# Mutating an antibody Fv against the ryanodine receptor Ryr

The target is the ryanodine receptor Ryr from Planctomycetaceae: MKTYTPDPIDTSHIKLPTETLDLLEQLAANNHDVWARQRIQDGWTYGPKRDDDKKANPCLVPYNDLPESEKEYDRNTANEVLKAIVALGYRIEK

The starting Fv, with heavy (HC) and light (LC) chains each numbered sequentially: VH: QVQLVQSGAEVKKPGASVKVSCKASGYTFTNFKINWMRQAPGQGLEWMGWINAKDGDTKYADKFQGRVTFTLDTSISTAYMELSRLRSDDTAVYYCARETSLYGLLLYWGQGTLVTVSS VL: DVVMTQSPLSLPVTLGQPASISCRSSQSLDKDDGNILLHWYLQKPGQSPQLLIYKVSERSSGVPDRFSGSGSGTDFTLKISRVEAEDVGVYYCMQRNHDPPTFGQGTKLEIK

Here is the predicted structure of the unmutated complex.
């Protein structure tokens, strides 16, 4: 049985402009809403504890009502997407 | 380019009020907070509070609570700071700065407005 | 309120020499989420302050790599490896971990 080892794109050499911090929060919120919309379409609802049998998840709330730890997860994901775009040879321009 | 342009210098007598404007451009005004700081001559920076352009919510430093009011005119992307019952020790340069969405970074600053309070 | 204490308050430096500025907080700035919201601003003569370093050690865009920040808990340091004439001004640390946000008193860097 093979153990899964994640191997994301190496972005350690990428430094984004400081102003991308403004974009980052918008993208994190969007990531959450895209995920939540799919969950709702699949029949999931809010519940105070995750319950896969009842399709209940405590994160089915607006982004701003998420715990900071959950927001940070979305922020980290969005940041790595932005960095990966640059690492793959693209430019991000407004 | 993100830019914050403040109103011109003011000279006031003790007991008066002053209203400083901060006109923003180069970004969506209603997405960010505007912070206000002041700096007395030869002194350091002092945080006065912020206003959230999204919903008008405000936070005031305790020292200024009851004397300072932050307002907005979103139709012209402008924030205002009004300080009442002025005293001579309110003489300072007043700055607006837009904070980033994360970490409270004061990345963009206005040029400052000198308010002189003298009898 | 969290008091931020800078030292020295006046820092005369010879061009090309290193400089070090200390910033000490009256309470720990460590947080559960790992974000230490300790930022450094530079106010050059006649100008508004500008962001230099954020989250202890992250250089803002356009800031030369001769600037570095470090620290944790209550003790933080800004270092300039080789001072240049353009580095003259007043350096402020600022914390945003605790309400209200507070600045240090400032460190005036001058060329000897």
């Amino acid at each position: 049985m093979k153990t899964y080892t994640p191997d994301p794109i190496d972005t350690s050499h990428i430094k984004l402009p400081t102003e991308t911090l403004d974009l980052l929060e918008q993208l994190a919120a969007n990531n959450h809403d895209v995920w939540a919309r799919q969950r709702i379409q699949d029949g999931w609802t809010y519940g105070p504890k995750r319950d896969d049998d009842k399709k209940a998840n405590p994160c089915l709330v607006p982004y701003n009502d998420l715990p900071e730890s959950e927001k940070e997860y979305d922020r980290n994901t969005a940041n790595e997407v932005l960095k990966a775009i640059v690492a793959l040879g693209y430019r991000i321009e407004k | 380019q993100v830019q914050l342009v403040q109103s011109g210098a003011e000279v006031k007598k003790p007991g008066a009020s002053v209203k400083v404007s901060c006109k923003a451009s180069g970004y969506t005004f209603t997405n960010f907070k505007i912070n206000w700081m002041r700096q007395a001559p030869g002194q350091g920076l002092e945080w006065m509070g912020w206003i959230n352009a999204k919903d008008g919510d405000t936070k005031y430093a305790d020292k200024f609570q009851g004397r300072v009011t932050f307002t907005l005119d979103t139709s012209i992307s402008t924030a205002y700071m009004e300080l009442s019952r002025l005293r001579s020790d309110d003489t300072a340069v007043y700055y607006c700065a837009r904070e980033t969405s994360l970490y409270g970074l004061l990345l963009y600053w206005g040029q400052g407005t000198l308010v002189t309070v003298s009898s | 309120d969290v008091v931020m204490t800078q030292s020295p308050l006046s820092l005369p430096v010879t061009l090309g020499q290193p400089a070090s500025i200390s910033c000490r907080s009256s309470q720990s700035l460590d947080k559960d989420d790992g974000n230490i919201l300790l930022h450094w601003y530079l106010q050059k003569p006649g100008q508004s302050p500008q962001l230099l370093i954020y989250k202890v050690s992250e250089r803002s865009s356009g800031v030369p790599d001769r600037f570095s920040g470090s620290g944790s808990g209550t003790d933080f340091t800004l270092k300039i490896s080789r001072v240049e004439a353009e580095d003259v001004g007043v350096y402020y640390c600022m914390q945003r971990n605790h309400d209200p946000p507070t600045f240090g008193q400032g460190t005036k860097l001058e060329i000897k």

All structures and outcomes here are computed predictions, not measurements.

## Trial 1: HC S101D, LC S61E

Predicted affinity is lower than for the starting design, the first baseline. LC Ser61 hydrogen-bonds to target Thr18 through both side chain and backbone, whereas glutamate keeps only the backbone bond. HC Asp101 loses the packing on target Glu25, possibly through charge repulsion.

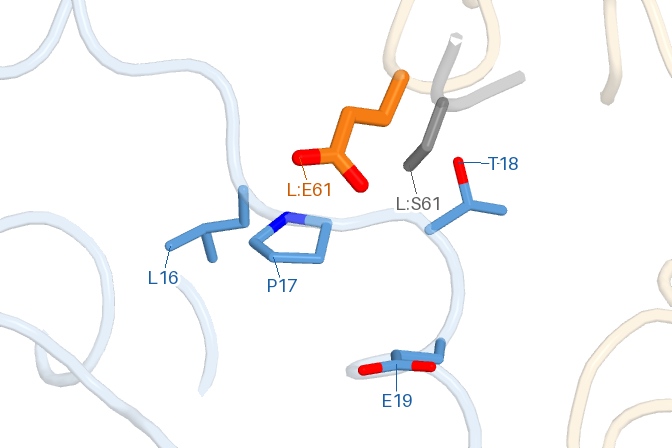
LC S61E beside target Pro17 and Thr18, with the old side chain gray, the new one orange and the target blue. These views use one predicted model apiece and draw its polar contacts as dashes; the text follows the consensus of the predictions, so the two can differ.

## Trial 2: HC F32W, LC Y54W, LC S60I

The variant ranks far lower and cannot be placed reliably. In the baseline, HC Phe32 rests against target Asp22, and LC Tyr54 against target Thr18 and Leu21. Tryptophans may crowd these sites, and isoleucine lacks the hydroxyl that bonds LC Ser60 to target Thr18.

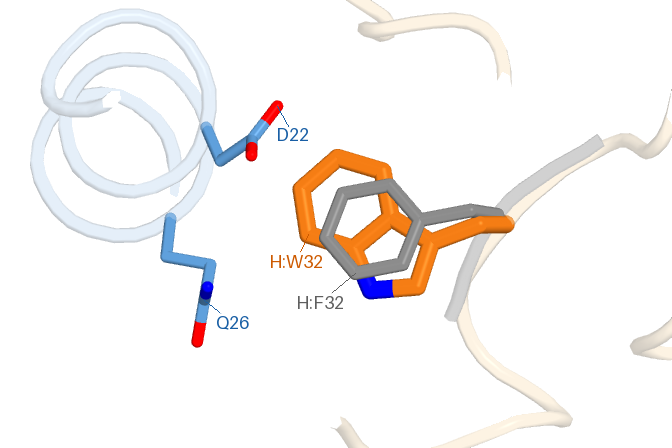
HC F32W overlaid on the baseline pose, near target Asp22 and Gln26.

## Trial 3: HC L102N, LC G34A

This design is predicted to bind more tightly and becomes the baseline. HC Leu102 lies against target Leu24, Glu25 and Arg75, whereas asparagine hydrogen-bonds to target Glu25 and the backbone of target Leu21. An amide plausibly suits this partly polar surface. Nearby, HC Ser101 gains a hydrogen bond to target Asp22, and HC Tyr103 to target Glu72. LC Ala34 makes no stable contact, though it could act indirectly.

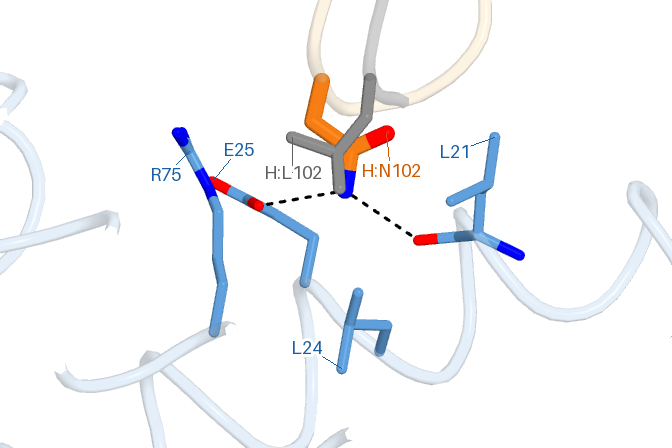
HC L102N among target Leu21, Leu24, Glu25 and Arg75.

## Trial 4: HC T100S, LC Y54R

Predicted affinity is much lower, and the binding geometry is uncertain. HC Thr100 only grazes target Asp22 in the baseline, but LC Tyr54 covers target Leu21, where a charged arginine is probably a poor substitute for a ring.

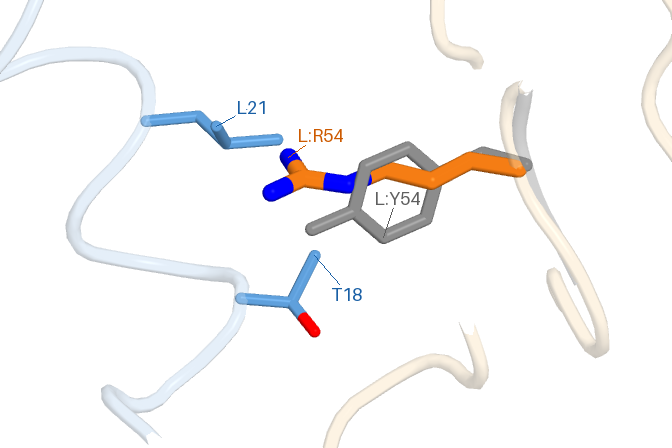
LC Y54R overlaid on the baseline pose, near target Thr18 and Leu21.

## Trial 5: HC K54Q, HC Y103K

The pair ranks far lower, with no trustworthy pose. HC Lys54 has no regular partner, whereas HC Tyr103 touches target Leu21, Glu72 and Arg75 and hydrogen-bonds to that glutamate. Lysine might complement the acid, but seems unable to replace the ring's broad surface.

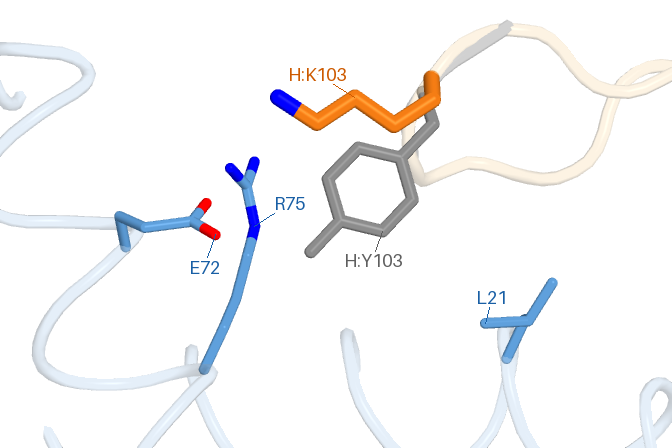
HC Y103K with target Leu21, Glu72 and Arg75.

## Trial 6: HC S101L, LC D33G

Predicted affinity is higher, and both mutations join the baseline. HC Leu101 gives up serine's side-chain hydrogen bond to target Asp22, keeps the backbone bond, and spreads across target Asp22, Glu25 and Gln26. Even polar residues offer carbon atoms for packing, which may explain the gain. LC D33G removes a contact with target Ser69, but also a negative charge near an acidic surface, so either mutation could contribute.

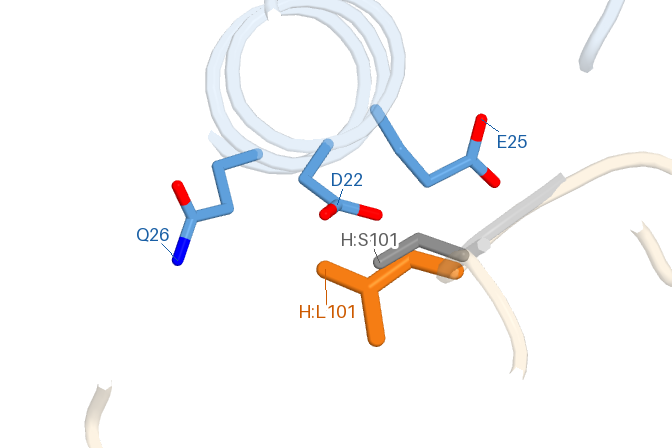
HC S101L with target Asp22, Glu25 and Gln26.

## Trial 7: HC F32Y, HC N102L, LC P101L

The variant ranks about the same, so the baseline stays. HC Tyr32 preserves the contact with target Asp22, and LC Leu101 makes no steady contact. HC Leu102 trades asparagine's hydrogen bonds for its earlier packing, suggesting that those bonds are dispensable in this combination.

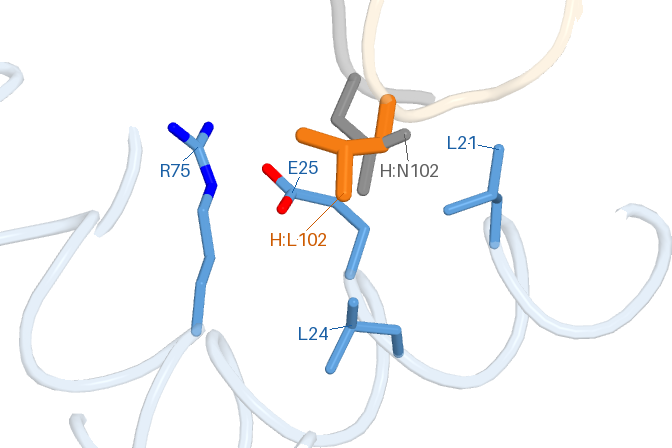
HC N102L among target Leu21, Leu24, Glu25 and Arg75.

## Trial 8: HC N52D, LC N35D

With these two acids, the Fv is predicted to bind more weakly. LC Asn35 hydrogen-bonds to target Glu72, and aspartate puts a like charge there instead, a likely penalty. HC Asp52 has no steady partner, while HC Asn102 loses its bonds to target Leu21 and Glu25.

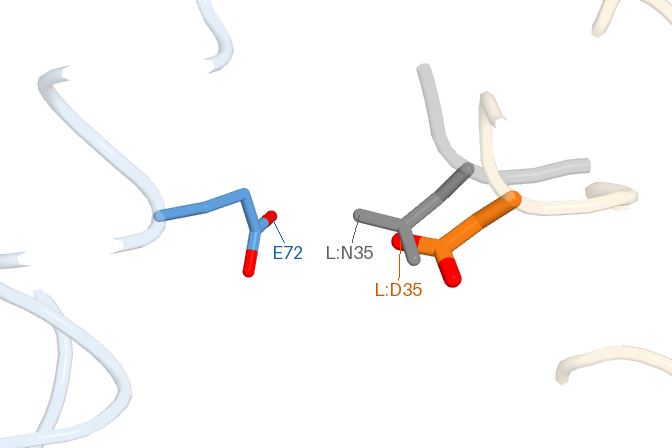
LC N35D beside target Glu72.

## Trial 9: HC T100V, HC L101K, HC N102L

This combination ranks far lower. HC Val100 gains packing on target Leu21 and Asp22, but HC Lys101 loses leucine's contacts with target Glu25 and Gln26, and HC Leu102 lacks asparagine's hydrogen bonds. Changing three consecutive residues may disturb the fit of the CDR-H3 loop.

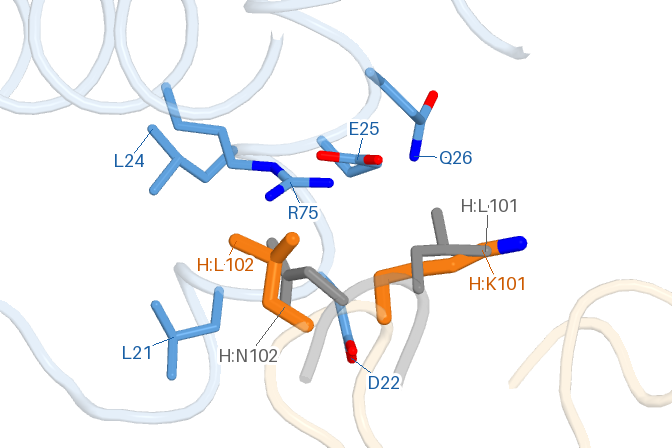
HC N102L and L101K near target Leu21, Asp22, Glu25 and Arg75.

## Trial 10: HC L101W, HC L107D, LC Y54Q

Predicted affinity is much lower, and no dependable pose emerges. HC Leu107 sits against target Thr18 and Glu19 in the baseline, so aspartate may be repelled. The bulk of HC Trp101 and the loss of the LC Tyr54 ring are other possible causes.

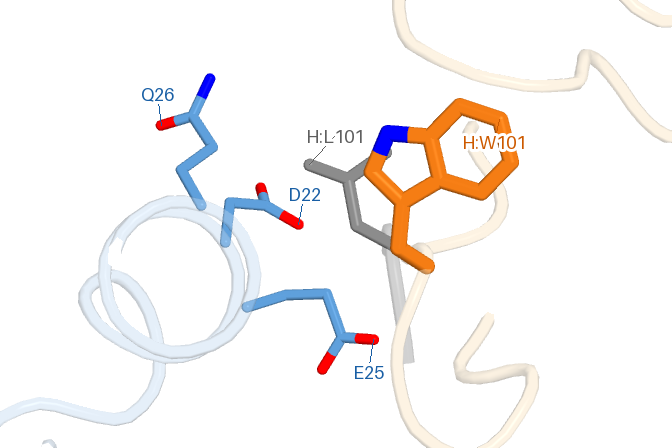
HC L101W overlaid on the baseline pose, near target Asp22, Glu25 and Gln26.

## Trial 11: HC F32D, LC Y54N

The Fv is predicted to bind far more weakly. HC Asp32 loses phenylalanine's contact with target Asp22, and LC Asn54 leaves target Leu21, only brushing target Thr18. Small polar side chains apparently cannot fill the space these rings occupy.

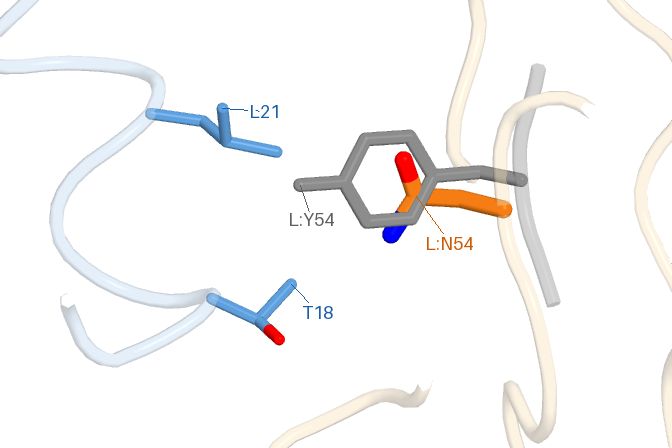
LC Y54N near target Thr18 and Leu21.

## Trial 12: HC L101A, LC R59K, LC S60I

The variant ranks far lower, and its pose shifts. HC Ala101 retains only packing on target Glu25, LC Lys59 loses the backbone bond to target Lys15, and LC Ile60 touches target Thr18 without hydrogen bonding. A new salt bridge from LC Asp65 to target Lys15 evidently does not compensate.

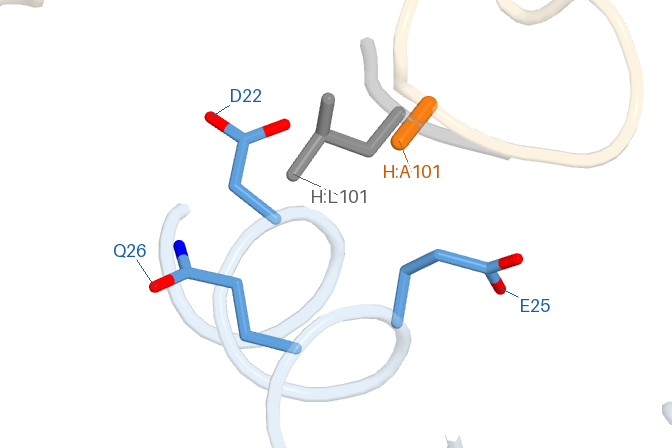
HC L101A with target Asp22, Glu25 and Gln26.

## Trial 13: LC N35Y, LC S61R

Here predicted affinity is much lower, with the placement unresolved. In the baseline, LC Asn35 hydrogen-bonds to target Glu72, and LC Ser61 to target Thr18 and Glu19. Larger side chains may not fit these close polar contacts.

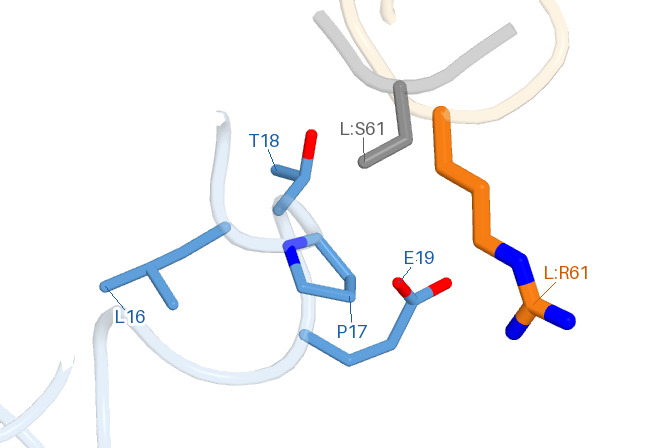
LC S61R beside target Pro17, Thr18 and Glu19.

## Trial 14: HC L105I, LC D30V, LC R59Q

This design ranks higher, and all three mutations enter the baseline. LC Gln59 bonds to target Lys15 through its side chain, where arginine uses its backbone. A neutral acceptor plausibly suits lysine better than another positive charge. HC residue 105 still only skims target Leu21 and LC residue 30 has no stable contact, but their contributions cannot be separated out.

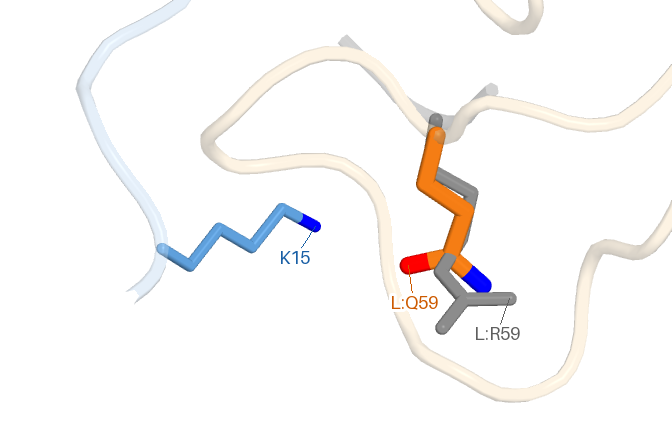
LC R59Q beside target Lys15.

## Trial 15: HC T100R, LC Y54R

The double arginine variant is predicted to bind far more weakly and has no reliable pose. The ring against target Leu21 is again missing, and HC Arg100 may be too long for its site despite the nearby target Asp22.

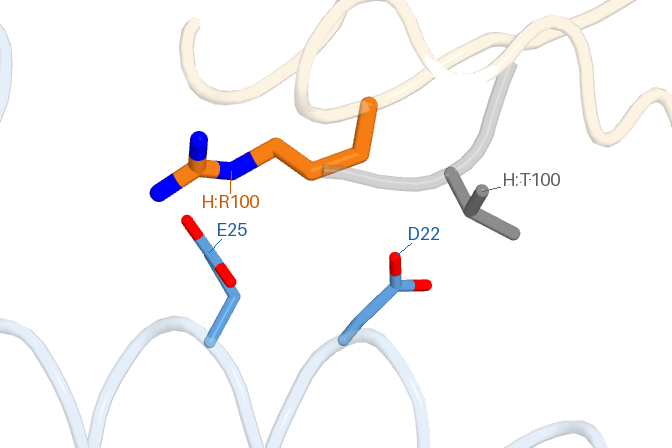
HC T100R overlaid on the baseline pose, near target Asp22 and Glu25.

## Trial 16: HC L101E, HC N102A, LC N35D

Predicted affinity is far lower. HC Glu101 loses the backbone bond to target Asp22, and HC Ala102 hardly reaches the target. LC Asp35 contacts target Glu72 despite their like charges, and the salt bridge from LC Lys55 to that glutamate disappears. Repulsion and lost packing probably combine.

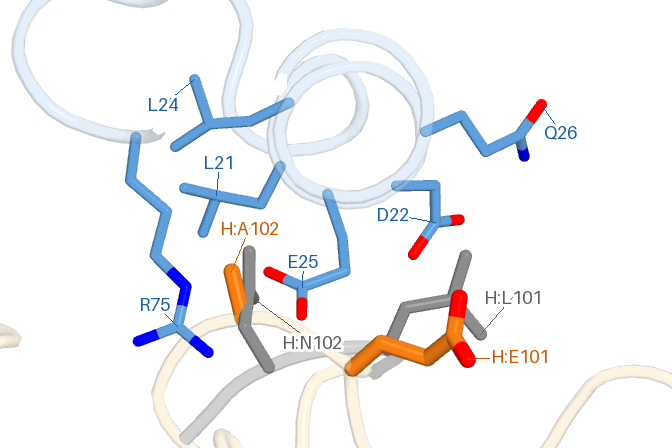
HC N102A and L101E near target Leu21, Asp22, Glu25 and Gln26.

## Trial 17: HC E99L, HC L101K

The pair ranks lower. HC Lys101 keeps the contacts with target Asp22 and Glu25 but loses target Gln26, hinting that opposite charge does not replace leucine's fit. HC residue 99 has no steady target contact in either form.

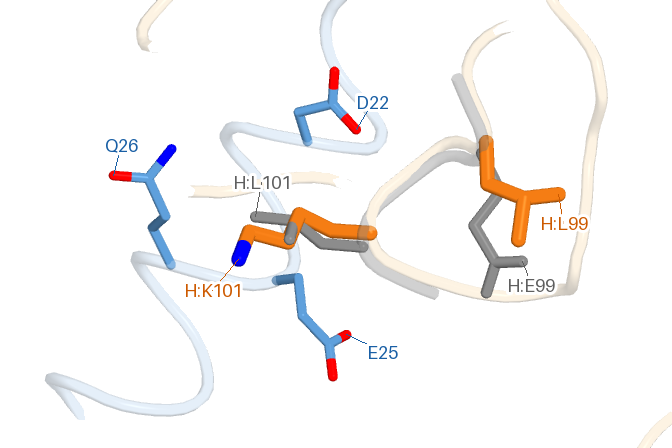
HC L101K and E99L with target Asp22, Glu25 and Gln26.

## Trial 18: HC G26S, HC T100I

This variant is predicted to bind much more weakly. HC residue 26 still just grazes target Lys94. HC Ile100 now presses on target Leu21, while HC Asn102 loses its packing there. Target Glu72 loses both HC Tyr103 packing and the LC Lys55 salt bridge, so isoleucine may be displacing its neighbors.

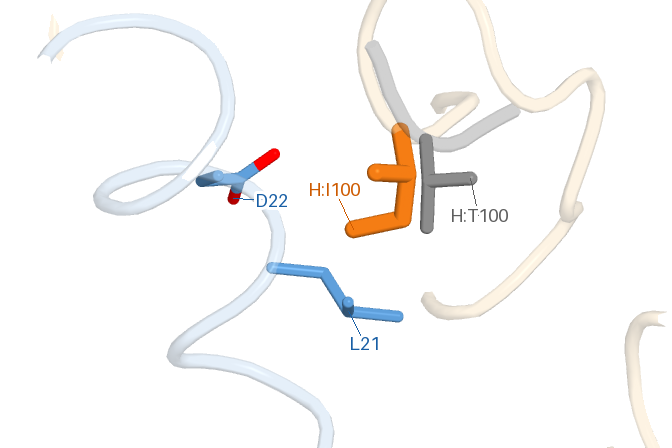
HC T100I near target Leu21 and Asp22.

## The final design

The best design comes from trial 14 and carries HC S101L, L102N and L105I with LC D30V, D33G, G34A and R59Q. It ranks far higher than the start, although its predicted interface is only moderately confident.

Final sequence: VH: QVQLVQSGAEVKKPGASVKVSCKASGYTFTNFKINWMRQAPGQGLEWMGWINAKDGDTKYADKFQGRVTFTLDTSISTAYMELSRLRSDDTAVYYCARETLNYGILLYWGQGTLVTVSS VL: DVVMTQSPLSLPVTLGQPASISCRSSQSLVKDGANILLHWYLQKPGQSPQLLIYKVSEQSSGVPDRFSGSGSGTDFTLKISRVEAEDVGVYYCMQRNHDPPTFGQGTKLEIK

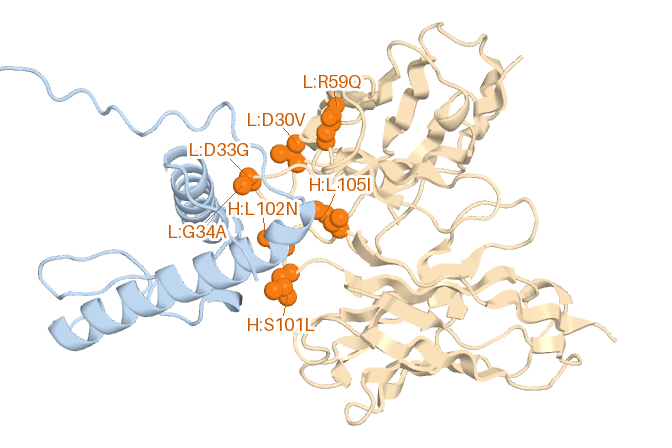
The final complex, with the target pale blue, the binder pale orange and the mutated side chains as orange spheres.

## What the target wants from a binder

Every trial combines mutations, so preferences at single positions are inferences. Along the target helix from Leu21 to Gln26, the predictions favor leucine at HC 101, asparagine at HC 102 (leucine can be tolerated), and aromatic rings at HC 32, HC 103 and LC 54. HC Arg98, never varied, pairs with target Asp22.

Around this core, they favor neutral hydrogen-bonding groups: glutamine at LC 59 for target Lys15, serines at LC 60 and 61 for target Thr18, and asparagine at LC 35 for target Glu72. HC Leu107 also rests on target Thr18, and LC Lys55 pairs with target Glu72.

The predictions disfavor acids facing target Glu19, Asp22, Glu25 or Glu72, and larger residues in place of the two serines. Every variant that replaces LC Tyr54 or HC Thr100 ranks far lower, so both are best kept, even though the threonine scarcely meets the target.